# Designing a minibinder against a Bacteroidota nuclease

A glutamate on one of the target's helices stands out at this site, with an alanine, a lysine and arginines of the binder gathered around it. The target is a putative pre-16S rRNA nuclease from Bacteroidota, possibly one domain of it, and the binder is a helical protein of 68 residues. Every structure and binding effect here comes from computation, not experiment.

Target sequence: MGRVLALDIGQKRIGVAVTDPEGIIATGLDTLGVDALFPFLDAYFKEEKIDRIVVGWPVTMRNQPSDAVRYIQPIVKKLRVRYPDIPLEQVDERFTSSLAHRTMLEGGVPLKKRQDKALADRISAVIILQSWMEKKKFERER

Starting binder: EPKFSEKEQREIHRENMKIIKEYPKNKEKLEKQLKILQEALDDADSASPFLYQLIQDIAKIKRLLRKL

Predicted complex (target, then binder):
């Protein structure tokens, strides 16, 4: 069984998370500059079997258009072209940043580390991946 | 090197979820598990994205204890 890889695509930075091979836990793997994404994925996919890529996707609220789609869509298009055999799925990422912050606080992460934007990006990627895992668990149990 | 391998984290996470599911109102069991997790993880570990699943487990046990 292969891993599932999640991306939290920001304008300057991309958070990366992966499942274990059994799909039980999700762990933060890295935070990348946008230019480093494809070299990283090329190297990682040689070492690990990836069954699916999951991308956080801003669900537009009715009255709040988002610029995020402007920089996420080109990267998703490149992912599909470069890795055509790996399915790509979009996941609603509303509130992942605030949930990541709250979980870090409650879990005892020191204040200095909670202010680290690279750490926050990786945690947001974990939450995106966990949301996908929970959705799939619910679908299998029906 | 991380304090827990991916396999060890998966096993610990399964035990945490078993306790949470089977004993969500058992203060003694929840406090015992919380202490084990907090003693196993130091400040550097608590900020590790690799160990984040265990940090979430701690947070969930703390939330259950607050409801008691």
């Amino acid at each position: 069984m292969g891993r599932v890889l999640a991306l939290d695509i920001g304008q300057k930075r991309i958070g990366v998370a992966v499942t274990d091979p059994e799909g039980i836990i999700a762990t933060g793997l890295d935070t990348l500059g946008v230019d480093a994404l494809f070299p990283f994925l090329d190297a990682y996919f040689k070492e690990e079997k990836i069954d699916r890529i999951v991308v956080g996707w801003p669900v537009t609220m009715r009255n709040q258009p988002s610029d995020a789609v402007r920089y996420i869509q080109p990267i998703v298009k490149k992912l599909r072209v470069r890795y055509p055999d790996i399915p790509l799925e979009q996941v609603d990422e509303r509130f992942t940043s605030s949930l990541a912050h709250r979980t870090m606080l409650e879990g005892g992460v020191p204040l200095k580390k909670r202010q680290d934007k690279a750490l926050a990006d990786r945690i947001s990627a974990v939450i995106i991946l966990q949301s996908w895992m929970e959705k799939k668990k619910f679908e299998r149990e029906r | 090197e991380p304090k827990f391998s991916e396999k060890e984290q998966r096993e610990i996470h399964r035990e945490n979820m078993k306790i949470i599911k089977e004993y969500p109102k058992n203060k003694e069991k929840l406090e015992k598990q919380l202490k084990i997790l907090q003693e196993a993880l130091d400040d550097a570990d608590s900020a590790s994205p690799f160990l984040y699943q265990l940090i979430q487990d701690i947070a969930k046990i703390k939330r259950l204890l607050r409801k008691l």

The binder's helix 1 lies by target residues D20 to I25, its loop meets target G28 and K113, and its helix 3 runs past target T103, E106 and Q130. All substitutions are in the binder. Each candidate is made from, and compared with, the best design so far, called the parent.

## The rim of the interface and the binder's loop

What happens when E6D, I58V and K62I are made together?

Result: The candidate ranks far lower than the parent. In the parent, binder E6 forms a salt bridge with target R3, I58 rests on target G107, and K62 hydrogen-bonds to the backbone of target E106. Isoleucine cannot make that side-chain bond, and the other replacements shorten the reach. The model cannot place the candidate reliably, so the cause stays open.

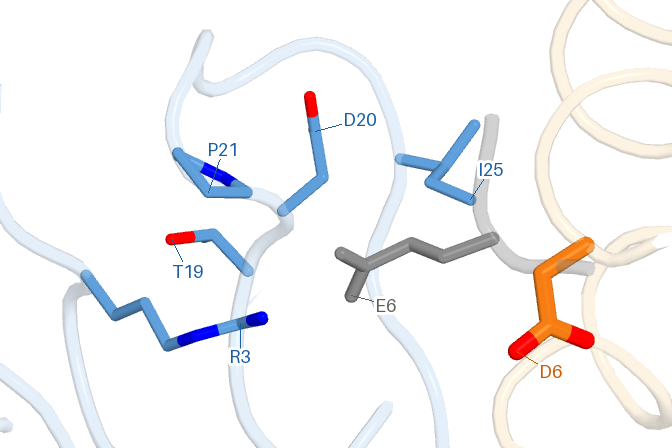
E6D near target R3 and D20, with the candidate laid onto the parent's pose, the old side chain gray, the new one orange and target residues blue. Only one of the repeated predictions is pictured each time, with dashes for its possible hydrogen bonds; a bond that most other predictions lack is treated as absent in the text.

How does the binder respond to D43V, S46Q and P49A?

Result: It is less likely to bind, by the model, and its position becomes uncertain. The parent's D43 lies against target P110 and its S46 only grazes the target, while its P49 contacts target L119 and R122 and makes a backbone hydrogen bond with target G28. Losing proline's rigidity may loosen the loop, though P49A is not tested alone.

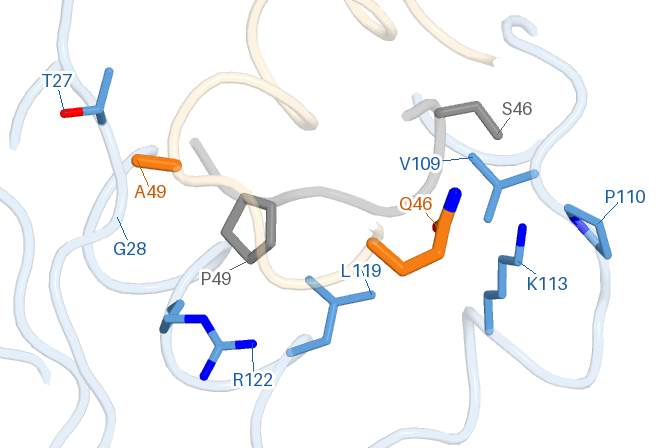
P49A and S46Q beside target G28, P110, K113, L119 and R122.

What do E6Q, R10Y and A47S do as a set?

Result: They are predicted to be harmful. The parent's E6 pairs with target R3, its R10 pairs with target D20 and E22, and its A47 touches target K113. Neutral side chains give up those salt bridges, but no dependable structure shows what replaces them.

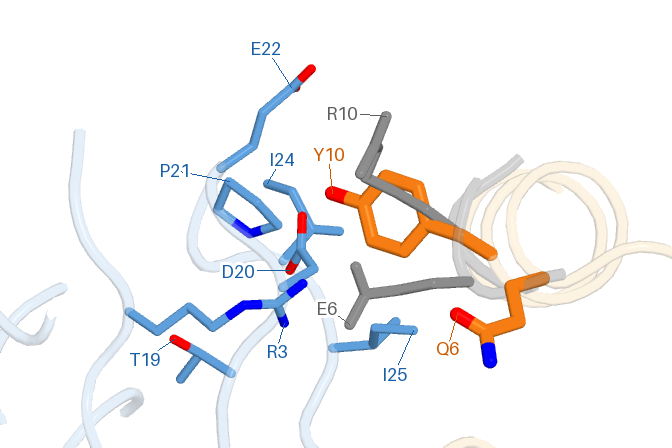
R10Y and E6Q near target R3, D20, E22 and I24, with the candidate laid onto the parent's pose.

Where does a candidate with E6I, R10K and A59R stand?

Result: It scores below the parent, with no clear placement. Lysine keeps the positive charge facing target D20 and E22, but isoleucine cannot pair with target R3. Binder A59 sits against target E106, where an arginine could be attracted yet might crowd binder K62, R63 and R66. These effects cannot be separated.

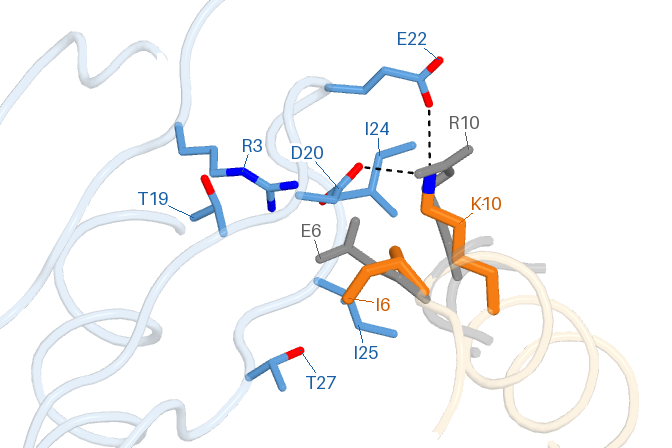
R10K and E6I beside target R3, D20, E22 and I24.

## Position 52 and helix 1

What follows from E6D, Y52H and A59G?

Result: The candidate is far less likely to bind, by the model, which finds no convincing arrangement. Binder Y52 lies on the largely nonpolar patch of target T103, I123 and V126, which a smaller, polar histidine probably suits less well. Glycine may also destabilize helix 3 beside target E106, and aspartate has less reach toward target R3.

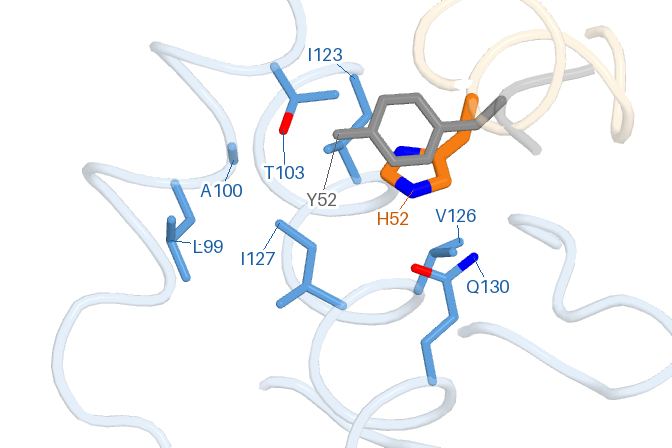
Y52H among target T103, I123, V126 and I127.

What is the effect of Y52F alone?

Result: It is predicted to strengthen binding, and the candidate becomes the parent. Phenylalanine keeps the tyrosine's contacts with target T103, I123 and V126 and adds target I127. Without a hydroxyl to accommodate, the ring probably settles more comfortably among these side chains.

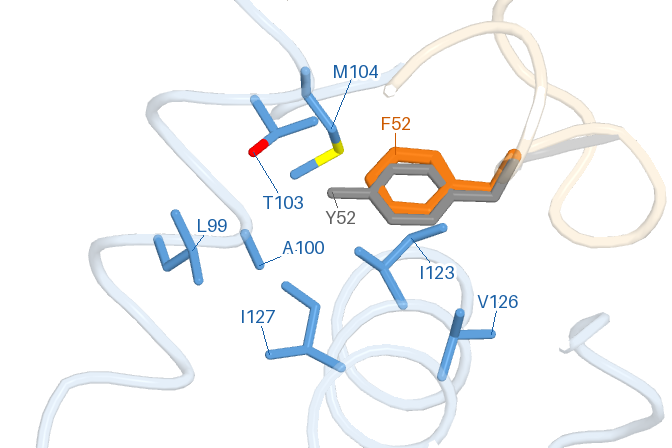
Y52F among target T103, I123, V126 and I127.

How does R14M compare with this parent?

Result: It is predicted to be harmless but no real help, so the parent keeps R14. Methionine still leans on target I24 but gives up the salt bridge to target E22. That charge pair apparently contributes little, as is common for salt bridges exposed to water.

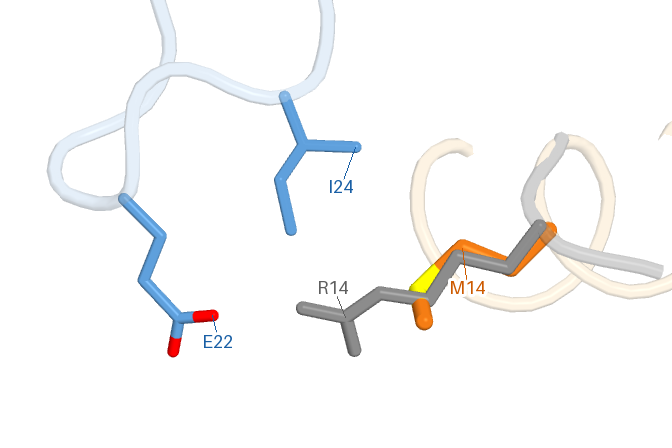
R14M beside target E22 and I24.

What comes of combining E6Q, R14N and R63N?

Result: The candidate ranks lower. Binder Q6 trades the salt bridge with target R3 for hydrogen bonds to target R3, T27 and the V18 backbone. However, binder N14 hardly reaches target I24, and N63 loses the salt bridge to target E106. Binder R10 also parts from target E22, and the bond between binder P49 and target G28 disappears. These losses seem to outweigh the new hydrogen bonds.

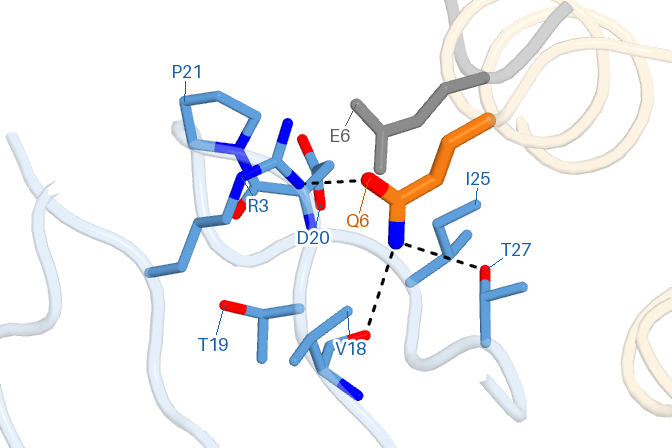
E6Q beside target R3, V18, D20 and T27.

## Position 53 and its neighbors

What does Q53E do by itself?

Result: It is predicted to weaken binding greatly, leaving no trustworthy model of the complex. Binder Q53 lies against target I25 and hydrogen-bonds to target Q130. Glutamate has nearly the same shape, so chemistry is the likely cause: it cannot donate a hydrogen bond, and its charge is costly to shield from water.

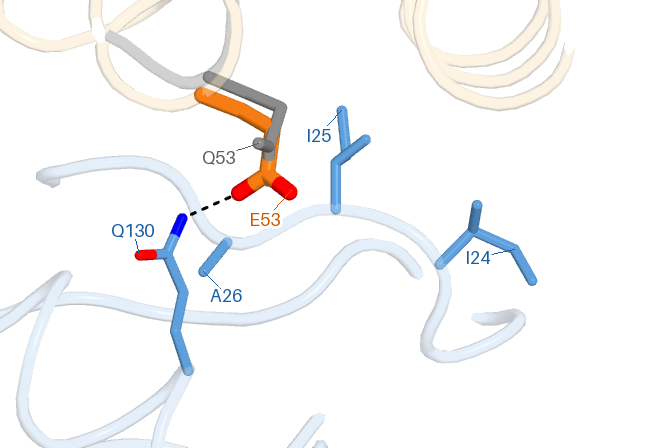
Q53E beside target I25, A26 and Q130.

How do E6K, A47M and Q53S fare?

Result: The candidate scores far below the parent and cannot be positioned with confidence. Lysine may repel target R3, methionine adds bulk where binder A47 meets target K113, and serine is probably too short to reach target Q130. Any of these could contribute.

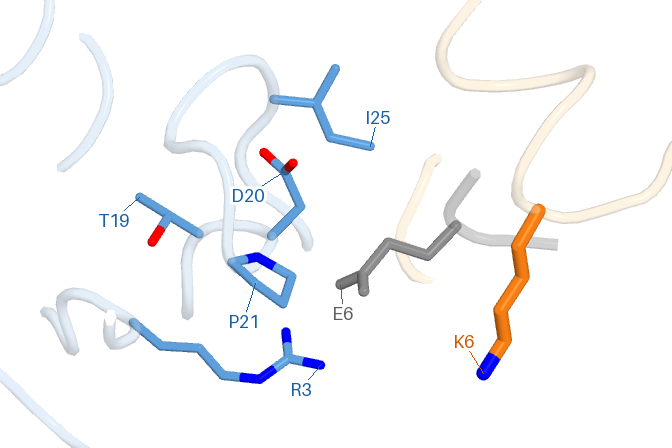
E6K near target R3 and D20, with the candidate laid onto the parent's pose.

What happens with F50L, Q53I and A59Y?

Result: Together they are predicted to be harmful. The binder shifts, with its L50 losing target T27 and its I53 losing target I25 and Q130. Binder Y59 rests on target T103, whereas the alanine touched target E106. Binder L41 gains contact with target V109, but the backbone bond to target G28 breaks. The added nonpolar contacts apparently do not make up for the losses.

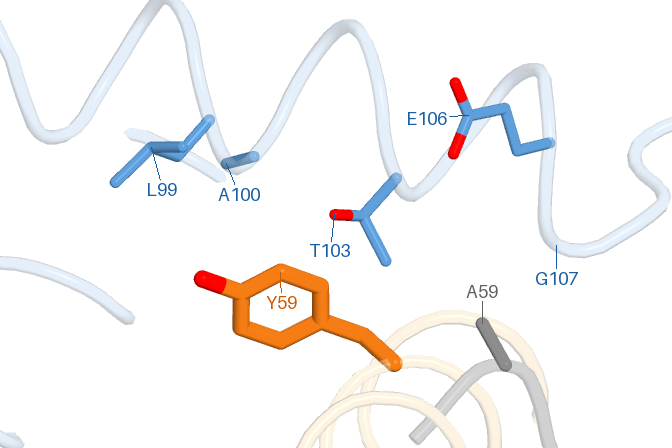
A59Y beside target T103, E106 and G107.

Where do Q9Y, P49F and Q53H leave the design?

Result: It ranks lower than the parent. The binder again shifts, and its Y9 makes no lasting contact where glutamine brushed target I25 and T27. Binder F49 touches target T27 but loses proline's hold on target G28, L119 and R122, while H53 keeps target I25 without bonding to target Q130. Binder R66 also loses its salt bridge to target E106. A large ring may fit the loop poorly, though it is not tested separately.

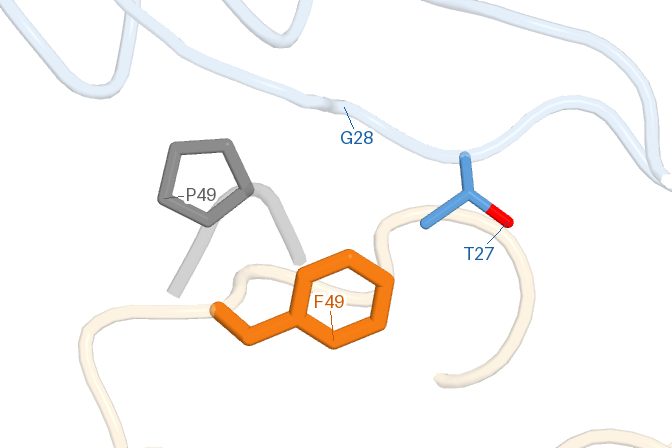
P49F beside target T27 and G28, with the parent laid onto the new pose.

## The loop and helix 3

What is the combined effect of R10Y, S46N and A59V?

Result: The candidate is more likely to bind, by the model, and becomes the parent. Where serine only grazed the target, binder N46 hydrogen-bonds to target K113 and D116, lies against target L119, and bonds through its backbone to target R122. An amide can both donate and accept, which suits these mixed charges.

The binder also moves, bringing its A44 backbone to target K113 and its L51 onto target L119. Binder V59 stays against target E106, Y10 rests on target I24 and I25, and the salt bridges from positions 10 and 14 vanish. The new loop contacts are a plausible source of the gain, but no substitution is isolated. R10Y also appeared in a lower-ranking candidate, so its companions matter.

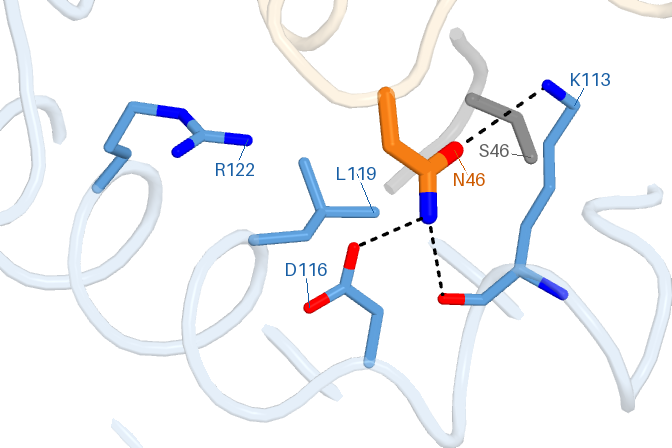
S46N among target K113, D116, L119 and R122, with the previous parent laid onto the new pose.

How does Q53N perform in this setting?

Result: It scores above the parent and is carried forward. In the shifted arrangement, binder Q53 has only a faint contact with target Q130. The shorter asparagine hydrogen-bonds to the backbone of target A26, suggesting that a neutral amide of this length fits well. The gain comes despite lost contacts, including the salt bridge between binder E6 and target R3.

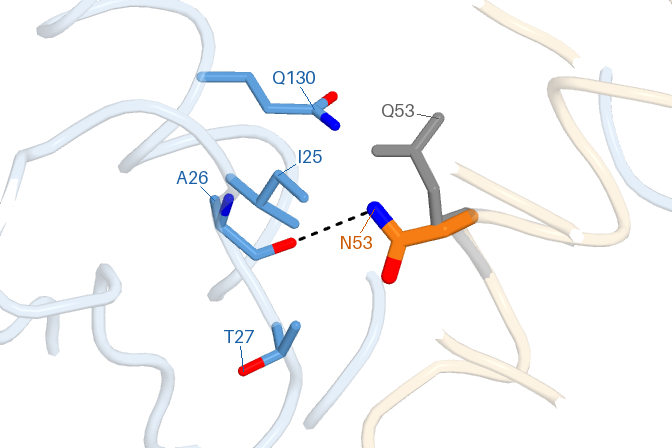
Q53N beside target I25, A26 and Q130.

What do F52V, N53F and Q56L do together?

Result: They are predicted to weaken binding sharply. Binder V52 keeps target I123 and V126 and picks up target R122, but loses target T103 and I127. Binder F53 gives up the bond to target A26, and L56 exchanges the bond to target Q130 for contact with target V126. The backbone bond to target G28 goes too. A less well filled patch and unpartnered polar groups probably both count.

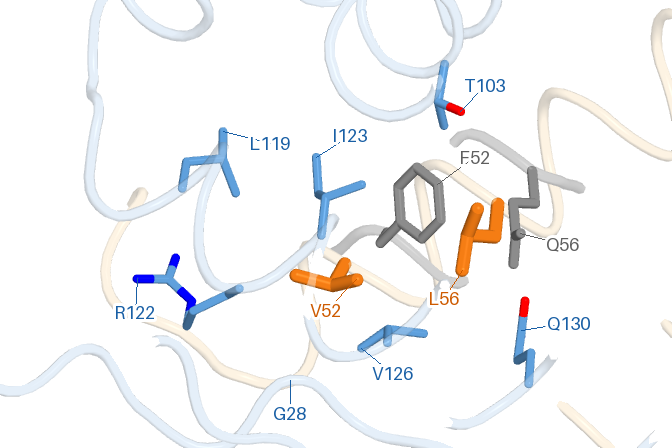
F52V and Q56L near target T103, I123, V126 and Q130.

What about E1S, A40V and F50M?

Result: The candidate ranks higher and becomes the parent. Binder positions 1 and 40 have no persistent target contact before or after, and M50 only brushes target T27, against which phenylalanine rested. The contacts do not explain the gain.

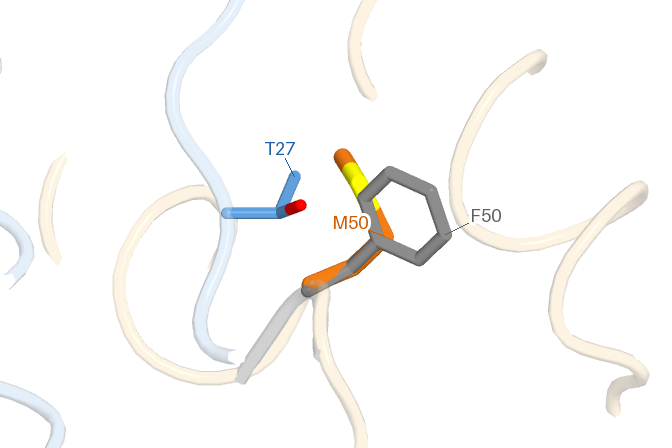
F50M beside target T27.

## The whole interface

This last candidate is the best overall. It ranks far higher than the starting binder, has a confidently predicted interface, and carries E1S, R10Y, A40V, S46N, F50M, Y52F, Q53N and A59V.

Final binder: SPKFSEKEQYEIHRENMKIIKEYPKNKEKLEKQLKILQEVLDDADNASPMLFNLIQDIVKIKRLLRKL

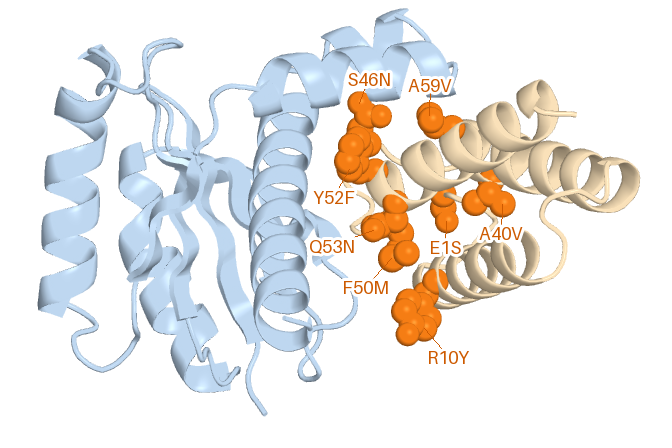
The final complex, with the target pale blue, the binder pale orange and the side chains that differ from the start as orange spheres.

The predictions favor a nonpolar center on binder helix 3: phenylalanine at 52 against target T103, I123, V126 and I127, flanked by L51 on target L119 and I55 on target T103, M104 and V109. Around it they favor neutral amides, with binder N53 bonding to the target A26 backbone and Q56 to target Q130. The clearest evidence is for F52 and N53, each tested alone.

In the best design's loop, N46 engages target K113, D116 and R122, and P49 keeps its backbone bond to target G28. Farther along, binder I58 and V59 rest on target G107 and E106, while K62, R63 and R66 offer that glutamate hydrogen bonding and positive charge. Helix 1 needs less: its Y10 lies on target I25, and its original salt bridges are gone.

The predictions argue most directly against glutamate at binder position 53. Less certainly, because these changes come in combinations, they disfavor a smaller or polar residue at 52, replacing P49, and removing the hydrogen-bonding side chains that face target A26, E106 and Q130.